Designing a nanobody against an MmcQ/YjbR family protein

The target is an MmcQ/YjbR family DNA-binding protein from Bacteroidota: MEEQYFNEIRKRFCSNATEIEEGKMMSFEAIKYKRKVFAFFTGNKKMVFKLGKEFNPDTQDFDINVFNPYVKRAPFNGWFEVPYSAKEYWPTLTEKSLSLLKSEM

The starting nanobody, numbered sequentially like the target, is: QVQLVESGGGLVQAGGSLRLSCAASGRTFSTIAMGWFRQAPGKEREFVAAILGVSGFTYYADSVKGRFTISRDNAKNTVYLQMNSLKPEDTAVYYCAASNTTTSPYRNSKEYSYWGQGTQVTVSS

Structure prediction before any mutation:
Amino acid sequence: MEEQYFNEIRKRFCSNATEIEEGKMMSFEAIKYKRKVFAFFTGNKKMVFKLGKEFNPDTQDFDINVFNPYVKRAPFNGWFEVPYSAKEYWPTLTEKSLSLLKSEM
Amino acid sequence: QVQLVESGGGLVQAGGSLRLSCAASGRTFSTIAMGWFRQAPGKEREFVAAILGVSGFTYYADSVKGRFTISRDNAKNTVYLQMNSLKPEDTAVYYCAASNTTTSPYRNSKEYSYWGQGTQVTVSS
């Protein structure tokens, strides 16, 4: 179950550090570090991660695509969505996005 | 940089247990993914187990599920591999590995930037 697995991941990250907390990204349930969102769960039952503008999804050997919630606007540069079929990557991508956020701060 | 030193290998009878340790030095590794790999003579290095630094999620190769347990003690900068119900097929050099970032840390050795020198595990029948 997609949302349940996201909730498990979020709970584990929040339990391991006080600076990691639940939050929102637009209307979506999200994970924050020091008040900045780095991952969230969409209504399309996918996780979305901030992996940076230099990350290339086409070089990956699993299903990952640029996140673009808008038809008429430019996509969110540096954000990528991953379906539940690739859920084995959700925890590692959550840690990767957190690590990148920490390195930028 | 991270330096990794494995210990705890040795000779054990089939059905027995061993606990491997991997001590990390150079910096705190609480946010770093850690893994165990093994290589038997004449075979490619294969994934055994991994543990994520922040979340503590664990991953295991199918061949060791239910028998091996990976854990970490962040206060000691040490990762452990508890190996139970050992089989002759588990005979290998066991390597500890660490990665700062990875998209697939539990299977792909290419995602690991730091490696120990290995510890021999021999399981006699």

All structures and effects on binding described here come from computer prediction, not from experiment.

The first mutant has serine in place of Thr101 and tyrosine in place of Arg107, both in the binder's CDR3, and ties with the starting design in the prediction. Thr101 only grazed the target, while Arg107 formed a salt bridge with the target's Glu88. Neither replacement keeps a steady contact, but the binder's Tyr59 gains a hydrogen bond to the Glu88 backbone, perhaps compensating. The starting sequence remains the working design.

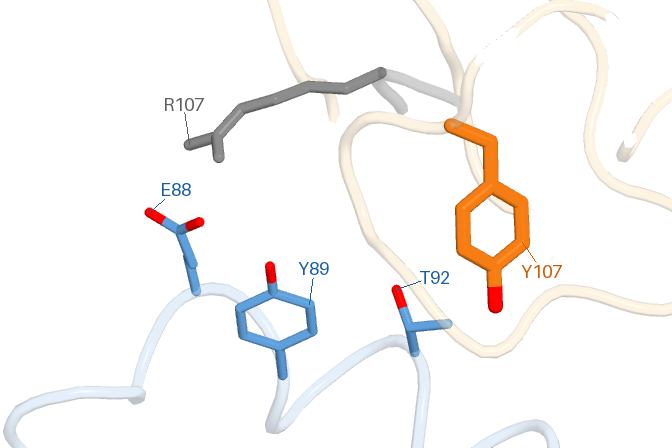
Tyrosine in place of Arg107 near the target's Glu88, Tyr89 and Thr92, with the old side chain gray, the new one orange and target residues blue. Throughout, dashed lines are the polar contacts of just the one model drawn; the description keeps to bonds found in a majority of the models.

Alanine in place of Ser55, in CDR2, is predicted to boost binding. Serine packed on the target's Phe13 and hydrogen-bonded to Asn16 and Glu95. Alanine gives up those bonds, packs on both Arg12 and Phe13, and bonds to Arg12 through its backbone; the binder's Tyr59 again reaches the Glu88 backbone. A methyl group may suit this partly nonpolar spot better than a hydroxyl. This mutant becomes the working design.

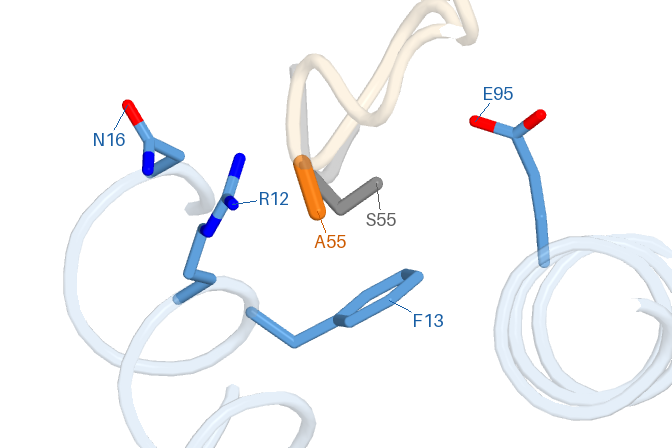
Alanine in place of Ser55, with the target's Arg12, Phe13, Asn16 and Glu95.

With arginine in place of Thr103, in CDR3, the next mutant comes out behind in the prediction. Threonine rested against the target's Phe55 and Lys96, whereas arginine merely brushes Gln60, and the binder's Tyr106 loses its hold on Glu88. A long, positive side chain probably fits poorly beside a lysine.

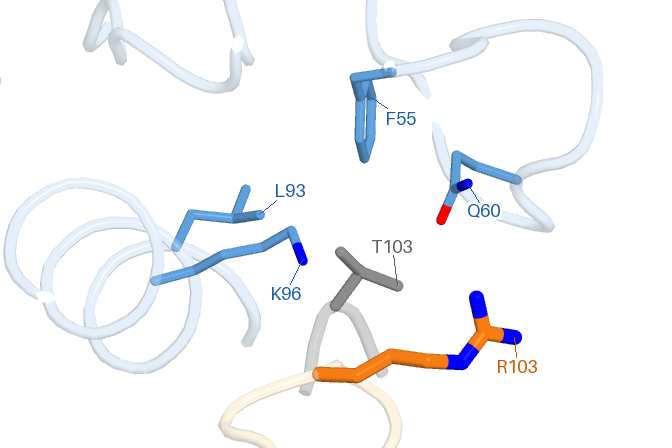
Arginine in place of Thr103, with the target's Phe55, Gln60, Leu93 and Lys96.

Glutamate in place of Gly56, in CDR2, leaves predicted binding about the same. Either residue only skims the target's Arg12, so the opposite charges yield no salt bridge. The binder's Tyr59 gains packing on the target's Thr92, but the swap is not kept.

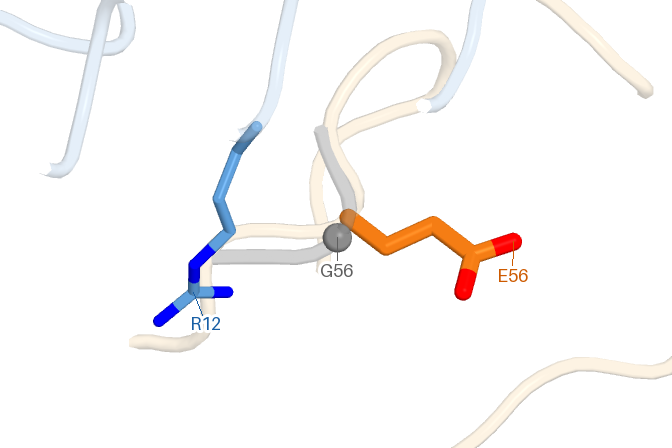
Glutamate in place of Gly56, beside the target's Arg12.

A mutant with phenylalanine in place of Gly56, aspartate in place of Tyr59 and lysine in place of Thr103 is expected to be a much weaker binder. It cannot be placed reliably on the target, so its contacts are unknown. Aspartate might be repelled by the target's Glu88, which Tyr59 touched, and lysine by its Lys96, but no single swap can be blamed.

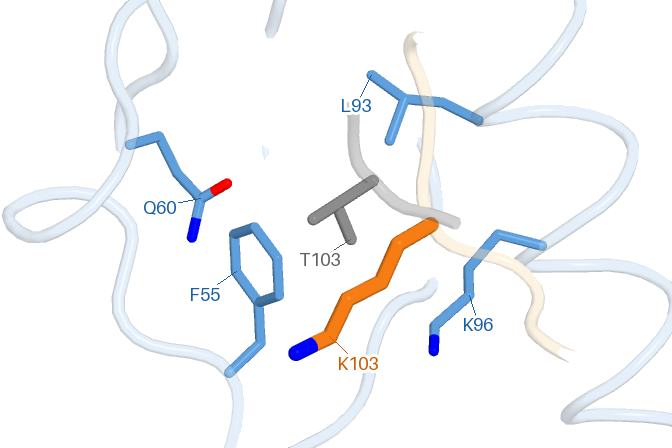
Lysine in place of Thr103, laid onto the earlier design's pose, with the target's Phe55, Gln60, Leu93 and Lys96.

Phenylalanine in place of Leu52, phenylalanine in place of Tyr59 and glycine in place of Pro105 are together predicted to diminish binding. Packing by binder position 52 moves from the target's Pro91 and Thr92 to Thr92 and Glu95. Phe59 lies on Pro91 and Thr92 but has no hydroxyl to bond to Glu88, and glycine drops proline's contact with the target's Tyr89. The binder's Gly53 and Ala55 also lose backbone hydrogen bonds, suggesting that CDR2 has shifted.

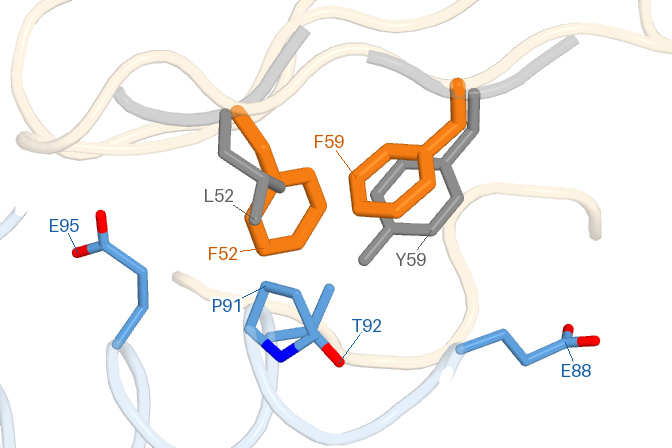
Phenylalanine in place of both Tyr59 and Leu52, with the target's Glu88, Pro91, Thr92 and Glu95.

Next come asparagine in place of Thr101, glycine in place of Thr103 and valine in place of Ser104, and this CDR3 mutant comes out ahead in the prediction. Asn101 touches the target only lightly, as threonine did. Gly103 trades packing for a backbone hydrogen bond to the target's Lys96. Where serine hardly reached the target's Tyr89, valine packs on Tyr89, Leu93 and Lys96, plausibly covering nonpolar surface. The binder's Tyr106 loses its hydrogen bond to Glu88. The swaps share the credit, and all three enter the working design.

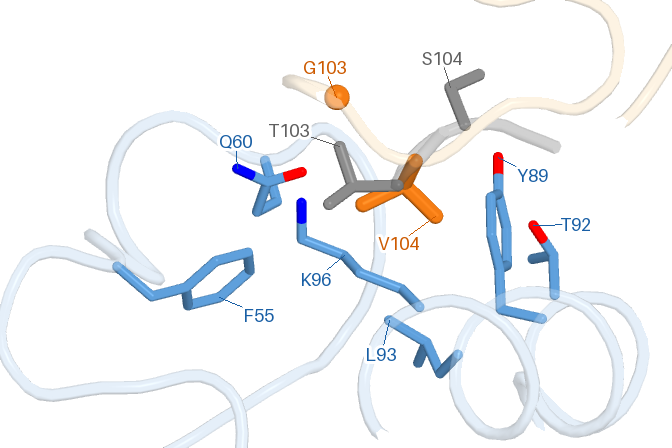
Valine in place of Ser104 and glycine in place of Thr103, with the target's Phe55, Gln60, Tyr89, Thr92, Leu93 and Lys96.

Leucine in place of Ile32, methionine in place of Leu52 and glutamine in place of Val54 give what is expected to be a weaker binder. In CDR1, position 32 loses its faint contact with the target's Glu95, while Met52 exchanges the target's Pro91 for Glu95. Gln54 keeps valine's packing on the target's Phe13, Glu95 and Leu98 and adds a backbone bond to Asn16, but the binder's Gly56 loses its bond to Arg12. The effects cannot be separated here.

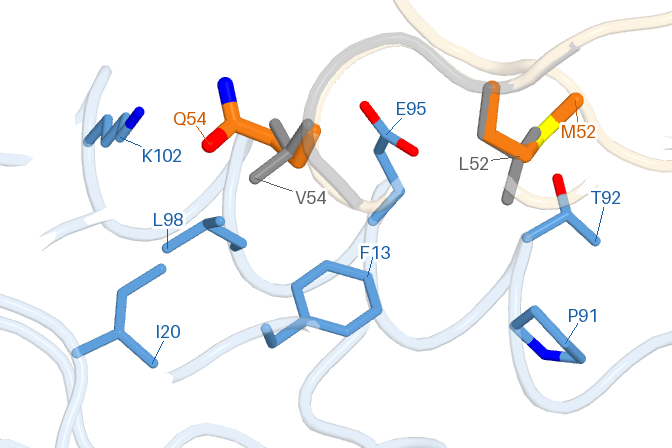
Glutamine in place of Val54 and methionine in place of Leu52, with the target's Phe13, Ile20, Pro91, Thr92, Glu95, Leu98 and Lys102.

The mutant with histidine in place of Ala33 and arginine in place of Tyr106 falls behind in the prediction. Histidine packs on the target's Glu95, which alanine scarcely reached. Arginine keeps tyrosine's packing on the target's Glu88 and Tyr89, adds Thr92 and forms a salt bridge with Glu88. CDR2 gains some contacts, but its Gly53 and Gly56 lose backbone bonds. The contacts do not clearly explain the result, and an added salt bridge evidently guarantees nothing.

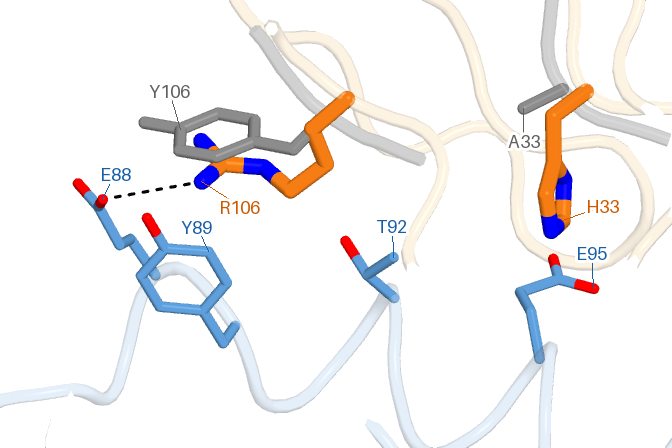
Arginine in place of Tyr106 and histidine in place of Ala33, with the target's Glu88, Tyr89, Thr92 and Glu95.

On its own, methionine in place of Leu52 is predicted to diminish binding. Leucine packed on the target's Pro91 and Thr92, and methionine retains only Thr92. Both side chains are hydrophobic, so leucine's branched shape is probably what fits this part of the helix.

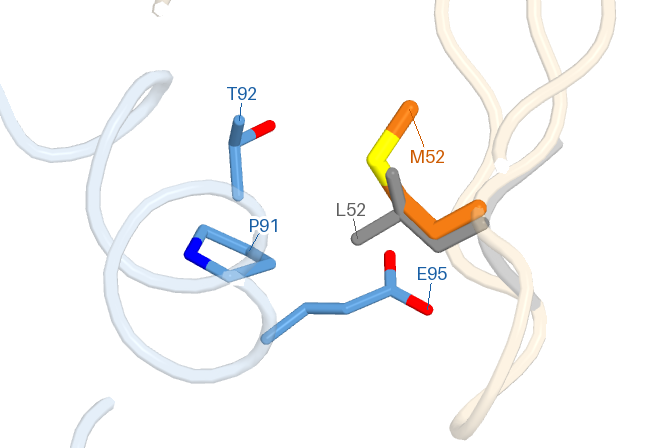
Methionine in place of Leu52, with the target's Pro91, Thr92 and Glu95.

Alanine in place of Leu52, leucine in place of Tyr59 and threonine in place of Gly103 put the next mutant far behind in the prediction. No dependable binding arrangement emerges. The original residues packed on the target's Pro91 and Thr92 and hydrogen-bonded to Glu88 and Lys96. Alanine may be too short to stand in for leucine, though the other swaps could contribute.

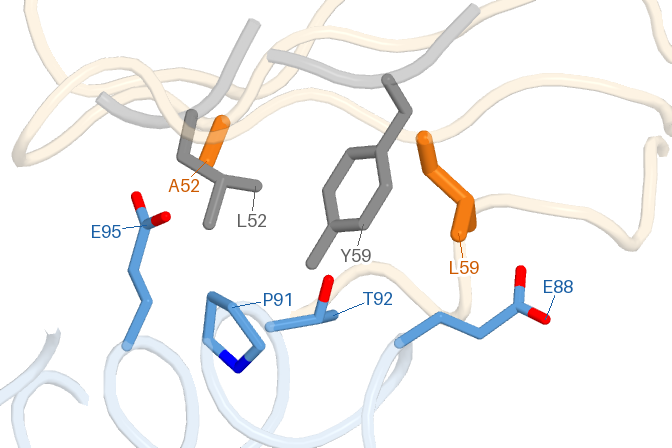
Leucine in place of Tyr59 and alanine in place of Leu52, with the target's Glu88, Pro91, Thr92 and Glu95.

With isoleucine in place of Thr102, threonine in place of Gly103 and leucine in place of Tyr106, the nanobody is expected to be a weaker binder. Position 102 goes from grazing the target's Lys96 to packing on Thr92 and Glu95. However, Thr103 loses the backbone bond to Lys96, and Leu106 leaves the target's Glu88 and Tyr89 for a glancing contact with Thr92. CDR2 gains contacts with Glu95 but loses others with Phe13 and Glu88, so the interface appears to have resettled.

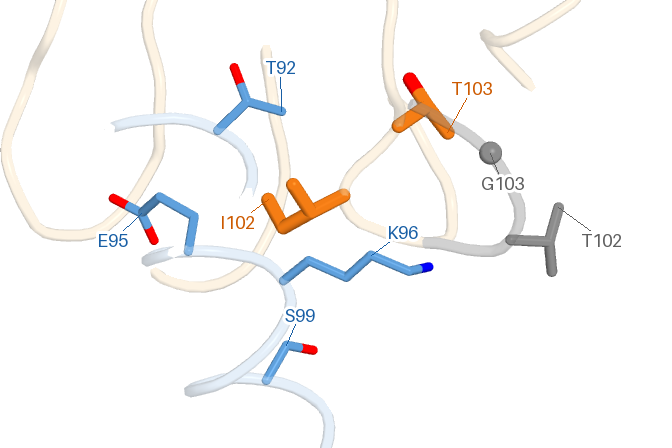
Isoleucine in place of Thr102 and threonine in place of Gly103, with the old binder laid onto the new pose beside the target's Thr92, Glu95, Lys96 and Ser99.

Aspartate in place of Asn100 and phenylalanine in place of Tyr106 are predicted to boost binding greatly. Position 100 has no lasting target contact before or after, and phenylalanine packs on the target's Glu88 and Tyr89 just as tyrosine did. Elsewhere, the binder's Ile32 now packs on Lys96, its Leu52 takes over from Val54 in packing on Glu95, and its Ala55 backbone bonds to Glu95, while CDR2's backbone bonds to Arg12 disappear. The local contacts do not explain so large a gain, which may reflect better seating of the loops. Both swaps join the working design.

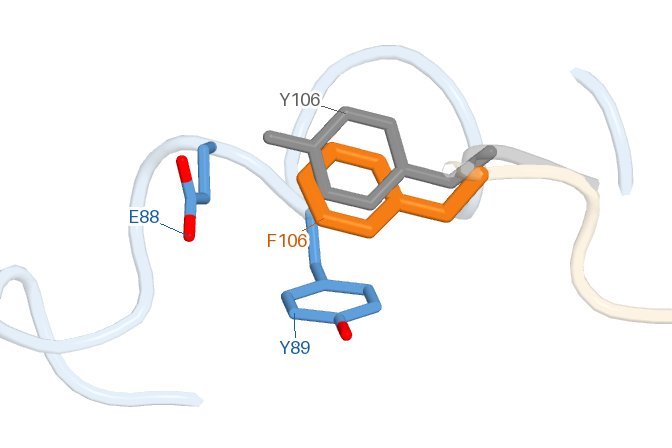
Phenylalanine in place of Tyr106, with the target's Glu88 and Tyr89.

A mutant with serine in place of Gly53, asparagine in place of Thr102 and phenylalanine in place of Asn108 comes out about level in the prediction. Ser53 loses glycine's backbone bond to the target's Glu95, although the binder's Val54 regains packing there and Ala55 bonds to Arg12 again. Binder positions 102 and 108 stay peripheral, the first near the target's Lys96 and the second near Asp61 and now Tyr89. The working design is unchanged.

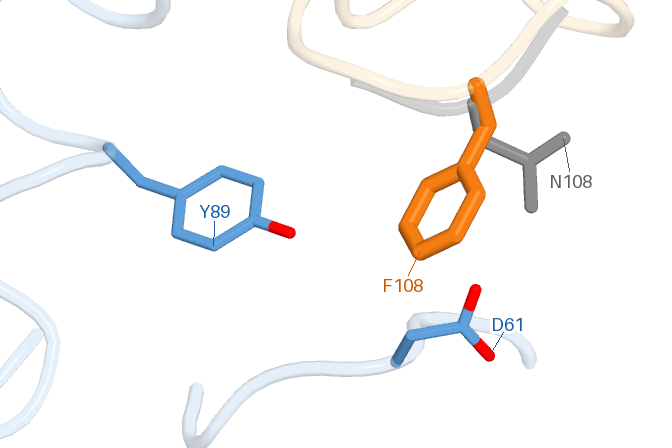
Phenylalanine in place of Asn108, with the target's Asp61 and Tyr89.

Asparagine in place of Thr102 and phenylalanine in place of Asn108, this time with Gly53 retained, are expected to make a much weaker binder. Both still make only marginal contact. Despite some new CDR2 packing, the binder's Ile32 leaves the target's Lys96, and its Leu52 and Ala55 let go of Glu95. Ser53 apparently offset this pair in the previous mutant, where those contacts survived.

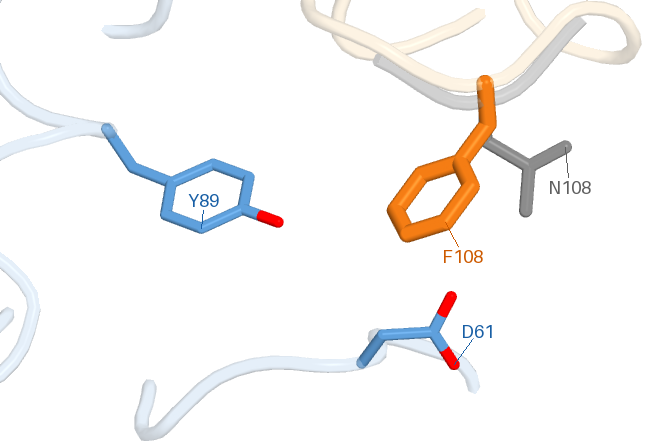
Phenylalanine in place of Asn108 in the double mutant, beside the target's Asp61 and Tyr89.

Valine in place of Tyr59 and threonine in place of Gly103 make little difference to predicted binding. Valine gives up the hydrogen bond to the target's Glu88 backbone, and the binder's Leu52 slips off Glu95, but Thr103 preserves the backbone bond to Lys96. Neither Tyr59 nor Gly103 seems essential in this setting. The swaps are not kept.

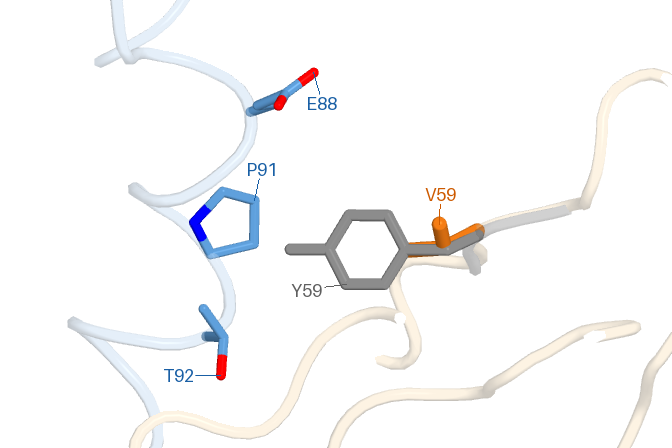
Valine in place of Tyr59, with the target's Glu88, Pro91 and Thr92.

Lysine in place of Leu52 and tyrosine in place of Gly103 are predicted to diminish binding sharply. The model finds no convincing placement for this mutant. Lysine would bring a charge to where leucine packed on the target's Pro91, Thr92 and Glu95, and tyrosine might crowd the backbone's approach to Lys96. Either could be responsible.

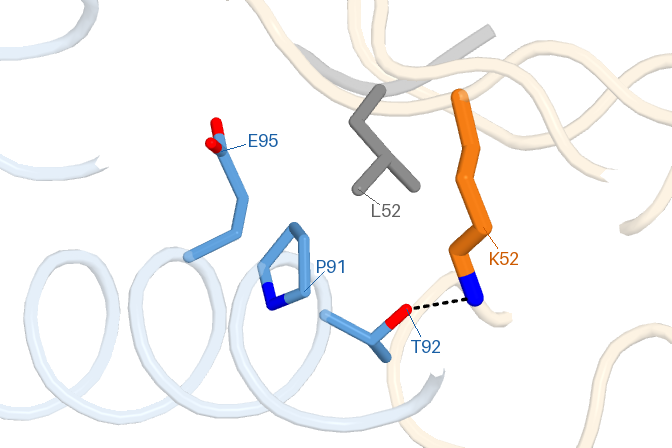
Lysine in place of Leu52, with the target's Pro91, Thr92 and Glu95.

Restoring serine in place of Val104 and tyrosine in place of Phe106 leaves the mutant far behind in the prediction. Valine packed on the target's Phe62, Leu93 and Lys96, whereas serine meets Phe62 and Tyr89. Tyr106 hydrogen-bonds to the target's Glu88 and packs on Thr92 instead of Glu88 and Tyr89. The binder's Asn101 exchanges contacts with Ser99 for a bond to Lys96, and Gly103 loses its own bond there. Together, the hydroxyls seem to unseat CDR3.

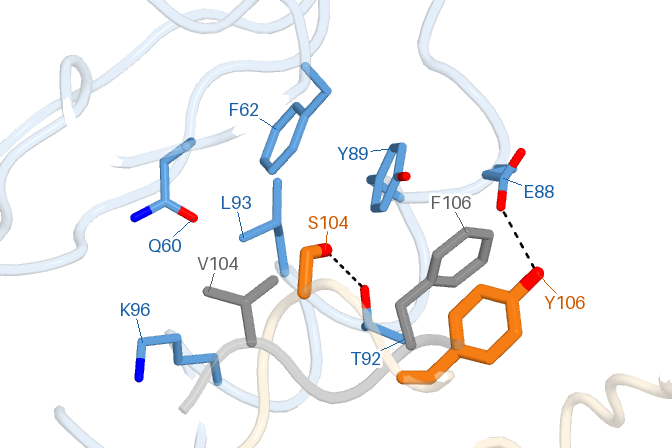
Serine in place of Val104 and tyrosine in place of Phe106, with the target's Gln60, Phe62, Glu88, Tyr89, Thr92, Leu93 and Lys96.

Asparagine in place of Thr102, made alone, is expected to give a much weaker binder. Both residues just skim the target's Lys96, so direct contact does not explain it. CDR2 regains bonds to the target's Arg12 and packing through Val54, while the binder's Ile32 loses Lys96 and its Leu52 and Ala55 lose Glu95. Threonine may help shape CDR3 and thereby position the other loops.

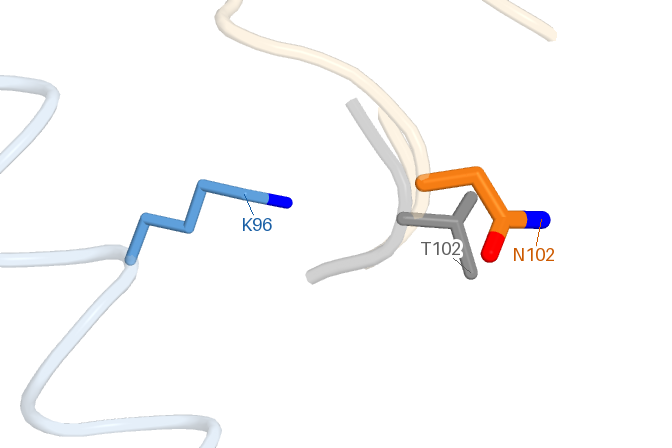
Asparagine in place of Thr102, beside the target's Lys96.

The best design overall carries Ala55, Asp100, Asn101, Gly103, Val104 and Phe106. It comes out far ahead of the start in the prediction, with a confidently modelled interface.

Its sequence is: QVQLVESGGGLVQAGGSLRLSCAASGRTFSTIAMGWFRQAPGKEREFVAAILGVAGFTYYADSVKGRFTISRDNAKNTVYLQMNSLKPEDTAVYYCAASDNTGVPFRNSKEYSYWGQGTQVTVSS

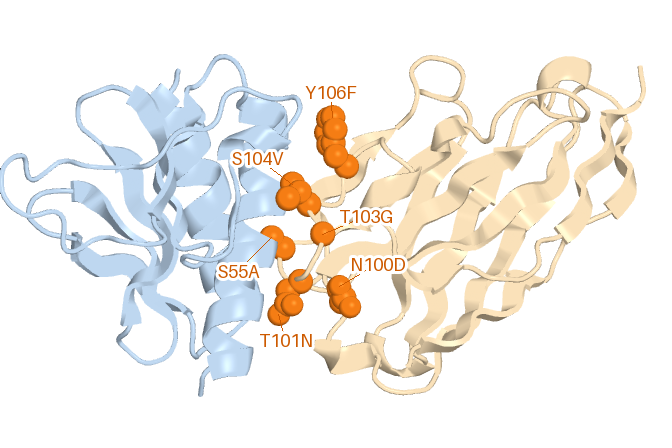
The final complex, with the target pale blue, the binder pale orange and side chains that differ from the start as orange spheres.

The predictions favor a binder that grips the target's helix from Glu88 to Leu100, with CDR2 also reaching the helix bearing Arg12 and Phe13. In CDR2, they prefer branched, nonpolar Leu52 against the target's Pro91, Thr92 and Glu95, and small Ala55 against Arg12 and Phe13. The binder's Val54 covers the target's Phe13 and Leu98, its Phe57 covers Ile9, Arg12 and Pro91, and its backbone from 53 to 55 bonds to Glu95.

In CDR3, the favored combination is nonpolar Val104 on the target's Phe62, Leu93 and Lys96 and aromatic Phe106 on Glu88 and Tyr89. A small residue at binder position 103 bonds to Lys96 through its backbone, and polar Asn101 bonds to the target's Ser99. Asp100 and Thr102 are worth retaining despite little direct contact.

The predictions argue against replacing the binder's Leu52, putting long or bulky side chains at 103, returning hydroxyls to 104 and 106 together, or placing asparagine at 102 while Gly53 remains. They favor close nonpolar fit and backbone hydrogen bonds over added charge pairs with the target.